The target is a 2Fe-2S iron-sulfur cluster binding domain-containing protein from a Spirochaetales bacterium, or possibly one domain of it. The site is a stretch of strands and loops flanked by short helical segments, offering leucines, a proline, a phenylalanine and exposed backbone, with charged residues around the rim.

Target sequence: MIITLDLNGKEETLDIDPSLRLIHLLRNTFGLLGTKEGCLHGHCGYCLVFLNDQLVLSCLTPAFSTHRGKVVTIEGFRGTPEYYDIEKGFLEVQYTPCGFCASARVLLTHAILQETLHPTEQMIRKRFTAILCRCTDPSRLVAGVQRAAAIRRHRQHAV

Starting binder, an 89-residue minibinder: MSKLIILLKLQFKIEVKFKEMIEENDDEDEEEEDKIFKKFHKIFLKIQKLFLRGDSEESFEDVIEEIKDNPEIMKIFMEVLEEKEKKNN

The two are predicted to dock like this:
């Protein structure tokens, strides 16, 4: 099956097996290892990426569904002003997610901040139930997301 | 977590249907193939939203609302629900 996609701002065309999962396309075909494997059944959330500006579980996403679409992984998000807002926010509250969930937590934070720059503690806690990792202090996660929101508000107003 | 299992089964059956529709497209009607991709992609993104809401509710109102305009997908959903009922007996 021939597909075309915009992967992290670059057009890619390839022949894939119709049963190929997006996580394995990203990791094995493109070497984009920032998207982590976990449960592979939608429970842990480690595999989050953006498809057409919507957050998806790449382990549950068939690679063919990316045809004529846009995929953004943590590698493509890194270096953007939006990534910086989140990185700085997490740093300032001393929130350091583990290597397995870090990419997913950054991308989910961005998805939240695209919905609102004033996320409540309740909203943050509810949304982050999608990522199951024991490494995280929930109070620091909430503080980190809210700090990232404040940084993004200031950056957008300064423009 | 029976809603998550139902969503996984629904997605798998829809993927099988999509593969069948692509295989039955008698070679290289690219316009028809594009219509099949767009239809599947739209449904698939809506199902992904349901996985990511963090809801543990047993209600399927949001699933039904997303698929009600597609009789083929609604039929598949009802088949998945019937399979669950048989296993719970």
């Amino acid at each position: 099956m021939i597909i075309t996609l915009d992967l992290n701002g670059k057009e890619e065309t390839l022949d894939i097996d119709p049963s190929l999962r997006l996580i394995h396309l990203l990791r094995n075909t493109f070497g984009l290892l920032g998207t982590k494997e976990g449960c592979l059944h939608g429970h842990c959330g480690y595999c989050l990426v953006f498809l057409n500006d919507q957050l998806v579980l790449s382990c549950l996403t068939p690679a063919f569904s990316t045809h004529r679409g846009k995929v953004v992984t943590i590698e493509g998000f890194r270096g953007t002003p939006e990534y910086y807002d989140i990185e700085k926010g997490f740093l300032e509250v001393q929130y350091t997610p583990c290597g397995f969930c870090a990419s997913a937590r950054v991308l989910l934070t961005h998805a939240i901040l695209q919905e609102t720059l004033h996320p409540t503690e309740q909203m943050i806690r509810k949304r982050f139930t999608a990522i199951l990792c024991r490494c995280t202090d929930p109070s620091r996660l909430v503080a980190g997301v809210q700090r990232a929101a404040a940084i993004r508000r200031h950056r957008q107003h300064a423009v | 977590m029976s809603k998550l299992i139902i969503l996984l089964k629904l997605q798998f059956k829809i993927e099988v249907k999509f593969k069948e529709m692509i295989e039955e497209n008698d070679d290289e009607d690219e316009e028809e193939e594009d219509k099949i991709f767009k239809k599947f992609h739209k449904i698939f993104l809506k199902i992904q939203k349901l996985f990511l809401r963090g809801d543990s509710e047993e209600s399927f109102e949001d699933v039904i609302e997303e698929i009600k305009d597609n009789p083929e997908i609604m039929k598949i959903f009802m088949e998945v629900l019937e399979e669950k009922e048989k296993k719970n007996n």

All structures and binding outcomes here are computed, and none has been checked by experiment.

The binder meets the target with two helices. L8, Q11, E15, F18 and K19 make contact from the first, and F37, F40, H41, F44, L45, Q48, F51 and L52 from the second. Each variant is built on the best design so far, the incumbent, and compared with it. Changes always refer to binder positions.

The sequence containing F51Y+L52F is predicted to bind more loosely. Both positions lie late in the second helix, where F51 rests on target L57 and L60, and L52 sits among target L48, L55 and L57. The variant has no reliable pose, so its new contacts are unknown. An added hydroxyl and a bulkier ring may both be awkward in such a leucine-rich patch. The starting design stays.

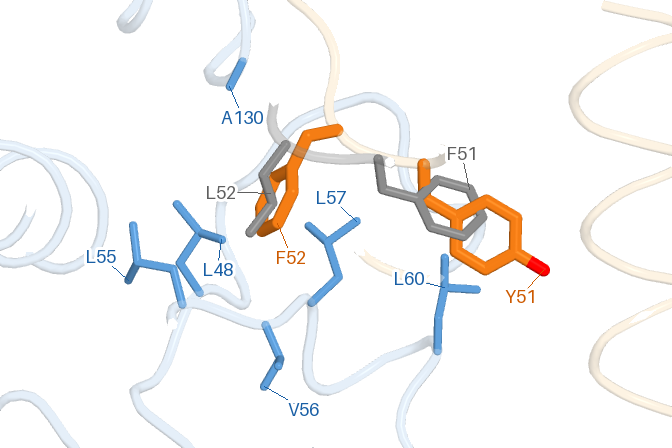
F51Y and L52F near target L48, L55, L57 and L60, with old side chains in gray, new ones in orange and target residues in blue. Each close-up shows one of several predicted models, with close polar atoms joined by dashes; the text follows the consensus of the predictions, so the two can differ.

If I had to sum up the prediction for L8Y+F18E, it'd be much worse. In the incumbent's first helix, L8 touches target L60 and F18 lies against target F64. The variant cannot be placed with confidence. Trading an aromatic contact for a carboxylate is a plausible cost, though the larger, more polar tyrosine could contribute too.

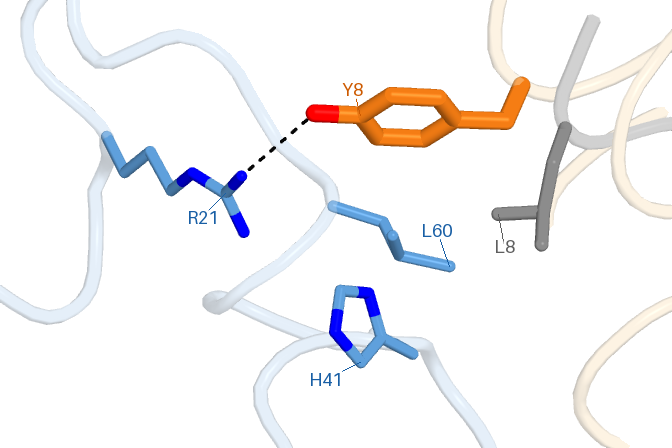
L8Y with target R21, H41 and L60.

Next is I22Y+Q48E, and predicted affinity drops sharply. Binder I22 only grazes target M1, but Q48, in the second helix, lies against target V56 and hydrogen bonds to the backbone of target L57. No trustworthy pose emerges. Glutamate keeps glutamine's shape while losing its donor group and adding a charge, which I suspect matters more than the peripheral tyrosine.

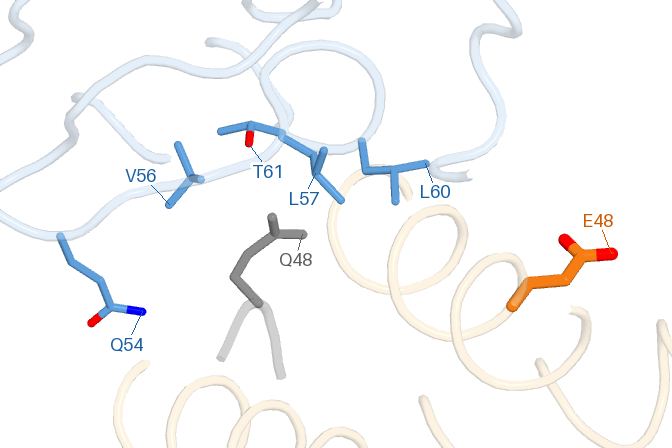
Q48E laid onto the earlier design's pose, with target Q54, V56, L57 and T61.

Set against the incumbent, L8F+L45R is inferior in predicted binding. This again puts a ring where binder L8 meets target L60, and it replaces L45, which leans on target Q54 and makes a backbone hydrogen bond with it. Arginine could keep a backbone bond in principle, but it brings length and charge. With the pose uncertain, neither change can be singled out.

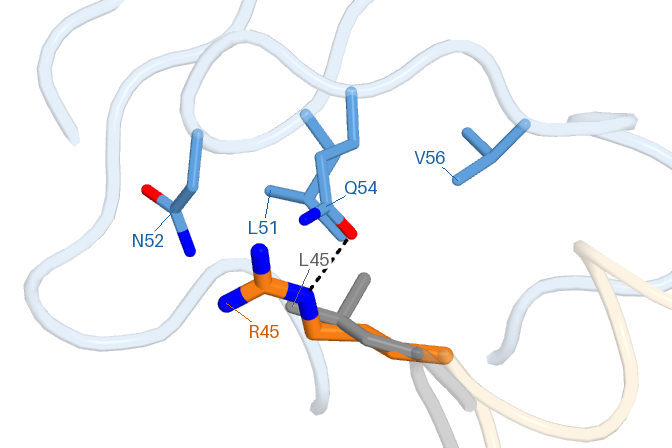
L45R with target L51, N52, Q54 and V56.

The sequence carrying F37V+F40G is expected to bind less tightly. These second-helix phenylalanines flank target F64, with F37 also reaching target H67 and F40 reaching target P62. The model finds no dependable arrangement for the variant. Removing both rings probably strips away nonpolar cover, and glycine tends to destabilize a helix as well.

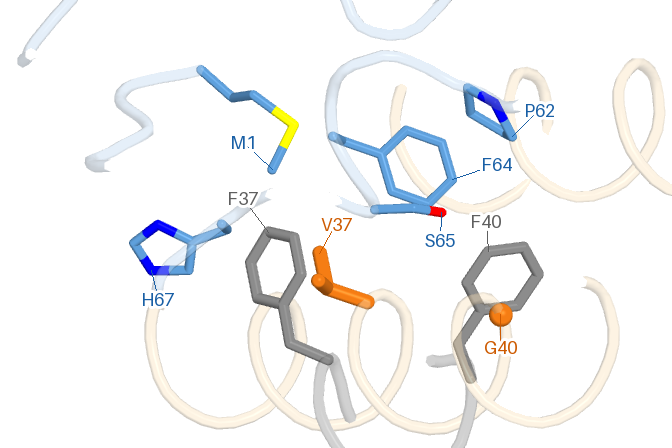
F37V and F40G with target P62, F64, S65 and H67.

My short verdict on F37E+F40E is far worse, as predicted binding goes. The same two rings now become carboxylates, and again there is no credible pose. Glutamate suits a helix well enough, so the likelier problem is placing two negative charges against target P62 and F64, which cannot compensate them.

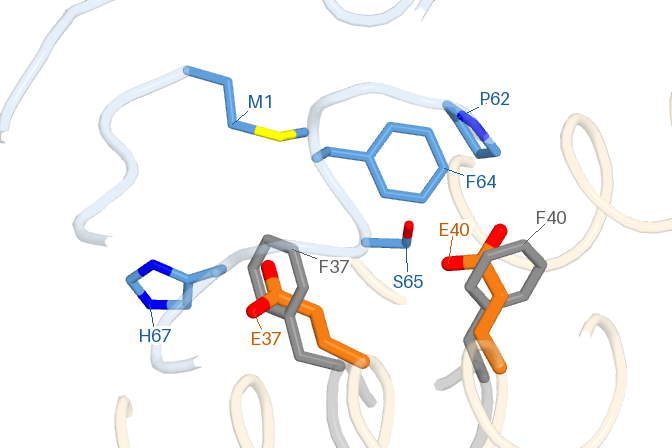
F37E and F40E laid onto the earlier design's pose, with target P62, F64 and H67.

For E15D+F37L, modelled affinity worsens. In the first helix, E15 forms a salt bridge with target R21 and touches target P62. Aspartate keeps the charge with less reach, while leucine at binder position 37 stays hydrophobic but gives up the ring beside target F64. Both look conservative on paper, yet the pose is unresolved and either could be responsible.

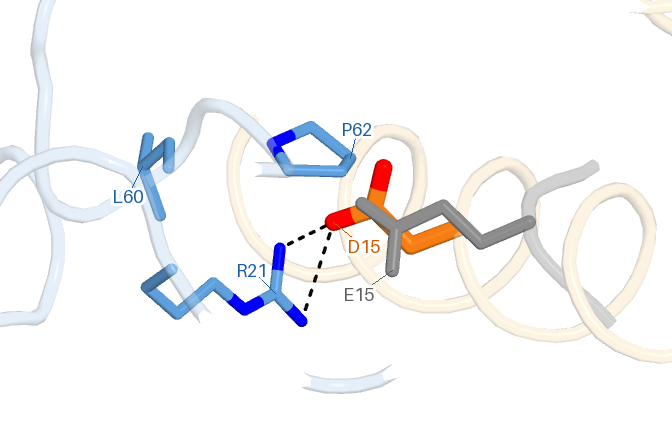
E15D with target R21, L60 and P62.

The H41R+K49N variant, compared with the incumbent, is far superior in predicted binding. Binder H41, in the second helix, touches target L51 and hydrogen bonds to target N52. Arginine keeps the L51 contact and instead bonds to the backbone of target S65 and H67, a job that suits a long side chain with several donors. Position 49 only brushes target Q54, before and after.

Elsewhere, binder I22 replaces F18 against target F64, and binder R53 gains a salt bridge with target E115, though it also comes near the like-charged target R127. The arginine at 41 is the more visible explanation, but neither change is tested alone. Both carry forward in the new incumbent.

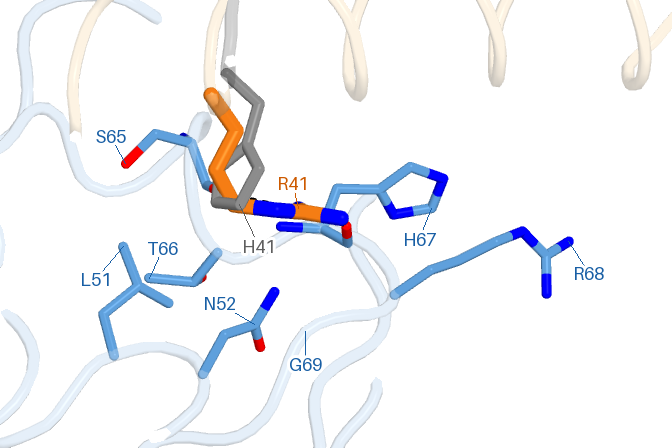
H41R with target L51, N52, S65 and H67.

With F40S+L52F, the sequence is predicted to bind much more loosely. In the incumbent, F40 covers target P62, F64 and S65, while L52 still nestles among the target's leucines. No reliable pose is available. Serine would remove most of that cover and phenylalanine may crowd the leucines, but both positions are altered at once, so the blame stays shared.

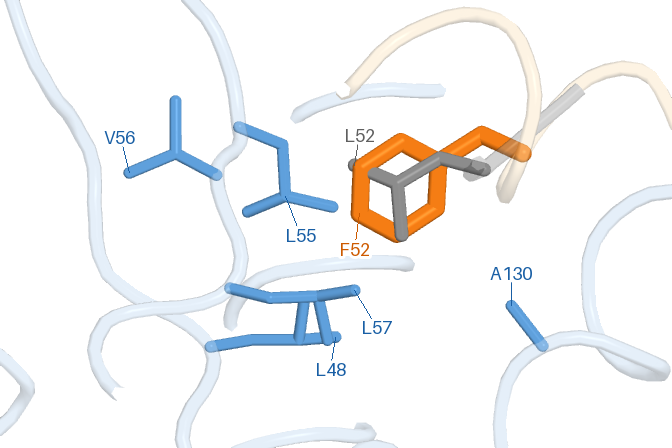
L52F with target L48, L55, V56 and L57.

In a word, the prediction for F37W+F44L is worse. Tryptophan touches the same target residues as F37, namely M1, F64 and H67, so its extra bulk finds no new partner. In the middle of the second helix, F44 spans target V56, L60, T61 and P62, whereas leucine reaches only P62. Binder F18 regains target F64 as E15 and I22 lose it. My guess is that leucine gives up packing and offers nothing in exchange.

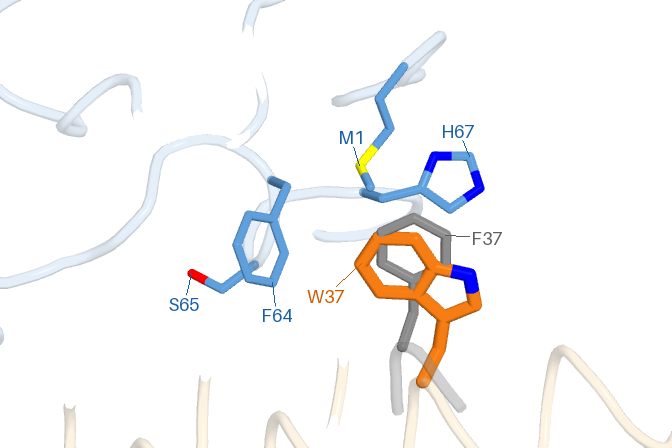
F37W with target M1, F64, S65 and H67.

Then comes E15D+Q48L, where computed affinity falls steeply. The shorter acid may struggle to reach target R21, as E15 does. Leucine at binder position 48 could still touch target V56, but its side chain cannot hydrogen bond to the backbone of target L57. These are inferences from the incumbent, since the variant has no convincing pose.

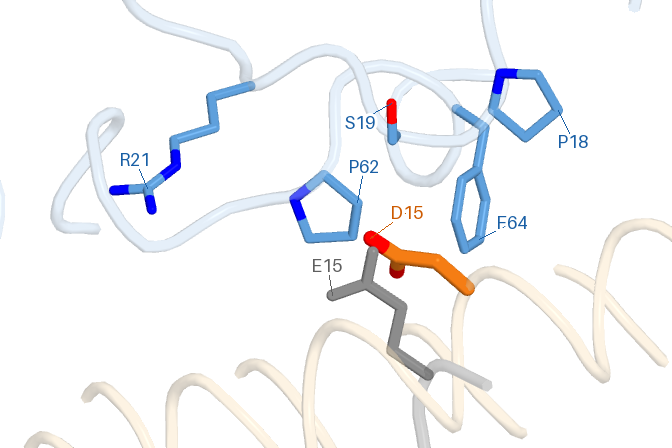
E15D with target R21, P62 and F64.

Against the incumbent, I22V+Q48R comes out far inferior in predicted binding. Valine trims a first-helix residue that now rests on target F64. Arginine has donors to spare, but may be too long and too charged for the space Q48 occupies beside target V56 and L57. The pose is again too uncertain to check that.

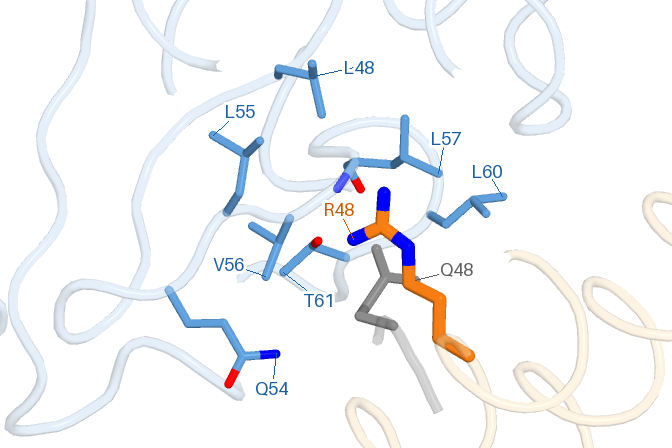
Q48R laid onto the earlier design's pose, with target L55, V56, L57 and T61.

The sequence containing Q11L+F44N is predicted to bind more tightly. Binder Q11 hydrogen bonds to the backbone of target L60, and leucine in its place makes no lasting target contact. Meanwhile, asparagine at 44 gives up the phenylalanine's broad packing and bonds to the L60 backbone itself. In effect, that hydrogen bond passes from the first helix to the second.

The pose also shifts. Binder M1 reaches target H43 and binder K9 meets target H41 and L60, while E15 loses target R21 and P62, and I22 leaves target F64. The gain may come from this reseating as much as from either side chain. Both changes join H41R+K49N in the incumbent.

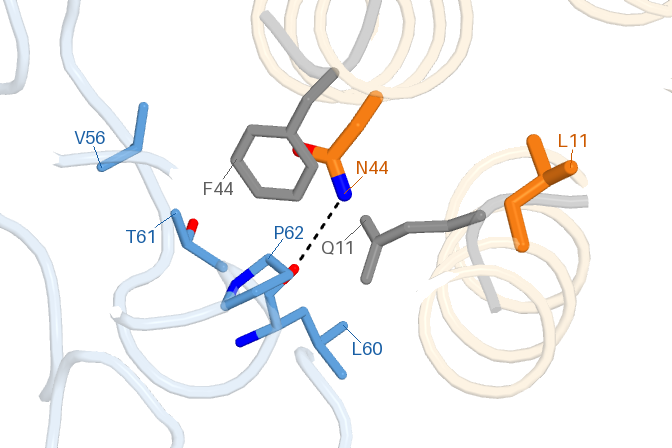
F44N and Q11L with target V56, L60, T61 and P62.

Summed up briefly, F12I+K19E is predicted to be much worse. In the incumbent's first helix, F12 lies across target R21, L60, T61 and P62, but isoleucine only skims R21. Binder K19 touches target M1, P18 and F64, and glutamate retains just P18. The pose moves, restoring the salt bridge from binder E15 to target R21 but losing the contacts of binder M1 and K9. That bridge apparently cannot make up for the missing packing.

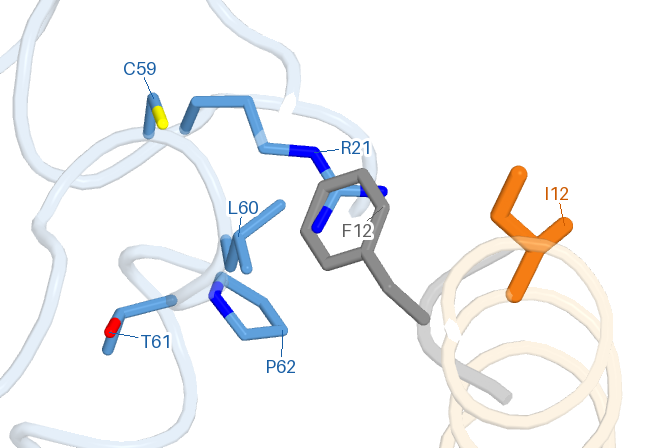
F12I with target R21, L60, T61 and P62.

With F12R+R53S, predicted affinity declines heavily. Arginine at 12 loses the ring's packing and puts a positive charge next to target R21. At the end of the second helix, serine gives up R53's salt bridge with target E115 and makes only glancing contact with target K126 and R127. The pose shifts much as in the previous variant, which suggests that F12 helps seat the first helix.

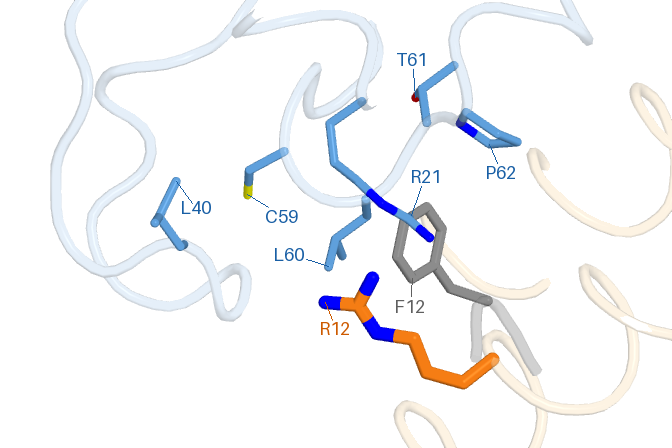
F12R with target R21, L60, T61 and P62.

The E23K+E33Y variant proves inferior to the incumbent in modelled binding. Binder E23, late in the first helix, touches target P18, and lysine loses that contact. E33, in the second helix, has no steady partner, and tyrosine just grazes target H67. The pose shifts, with binder M1 and K9 letting go as L8 meets target H41, L11 meets target L60 and E15 pairs with target R21. The small local differences don't readily explain that movement.

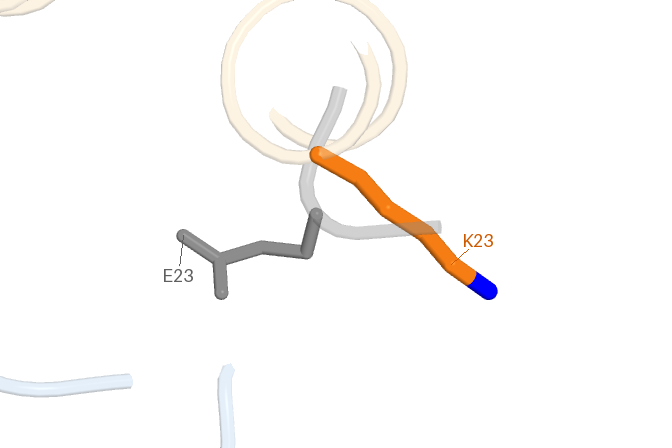
E23K with the old binder laid onto the new pose, and no target residue close enough to be drawn.

The sequence bearing F37Y+N49Q is expected to bind more weakly. Tyrosine keeps the contact with target F64 and adds a hydrogen bond to its backbone. Glutamine reaches further than N49, settling against target Q54 and bonding to the backbone of target L55. However, binder L45 loses its backbone bond to target Q54, binder V16 leaves target P62, and binder E15 moves from target F64 to P62. New hydrogen bonds may be a poor bargain when they disturb neighboring contacts.

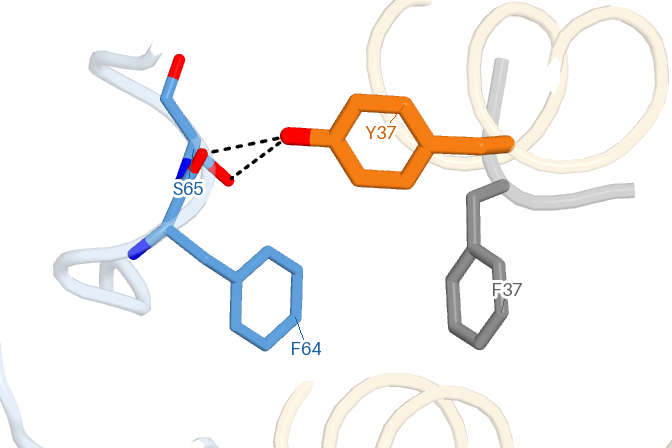
F37Y with target F64 and S65.

My summary of the prediction for L8A+Q48N is far worse. Alanine loses L8's contact with target L60. Asparagine still touches target V56 and bonds to the backbone of target L57, but lacks Q48's packing on L57 and its hydrogen bond to target T61. Binder K9 and F12 also lose target L60, and K9 loses target H41. Gains elsewhere, including a salt bridge from binder D34 to target R68, seem insufficient to offset two shortened side chains.

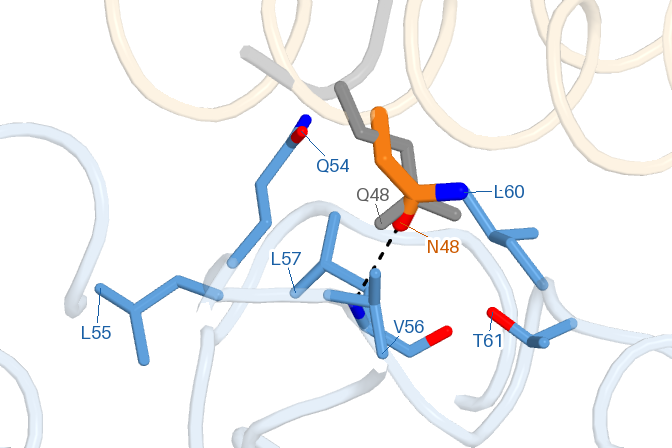
Q48N with target V56, L57, L60 and T61.

The best design overall is the start with Q11L+H41R+F44N+K49N. It is predicted to bind far better than the starting binder, and its interface is modelled with confidence.

Final sequence: MSKLIILLKLLFKIEVKFKEMIEENDDEDEEEEDKIFKKFRKINLKIQNLFLRGDSEESFEDVIEEIKDNPEIMKIFMEVLEEKEKKNN

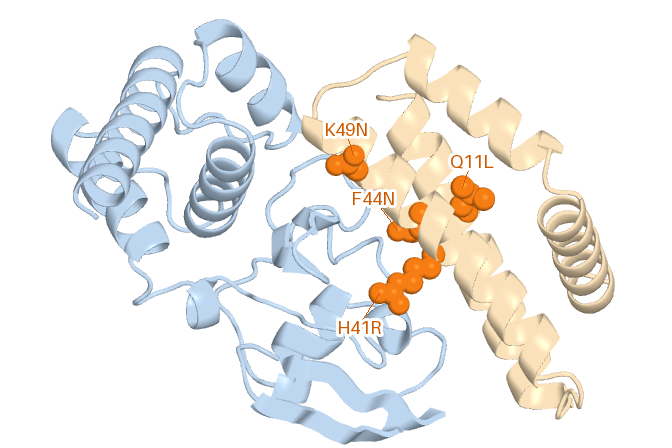
The final complex, with the target in pale blue, the binder in pale orange and side chains that differ from the start as orange spheres.

For this target, the predictions favor nonpolar packing around a few precisely placed hydrogen bonds, although every change comes in a pair, so individual preferences remain inferences. On the binder, that means leucine at 8 and phenylalanine at 12 over target L60, phenylalanine at 37 against target F64, and F51 and L52 on the leucine patch around target L57. Binder K19 and R53 appear useful at the edges, by target P18 and E115 respectively, and keeping F40 looks prudent.

The favored polar residues address the target's backbone: arginine at binder position 41 for target S65, asparagine at 44 for target L60, and glutamine at 48 for target L57, with a further bond to target T61. Every variant replacing Q48 is predicted to be much worse.

The predictions argue against acids or very small residues at binder positions 37 and 40, larger rings at 8 and 52, and a positive charge at 12 facing target R21. They also discourage chasing an extra salt bridge or hydrogen bond at the expense of the contacts around target L60 and P62.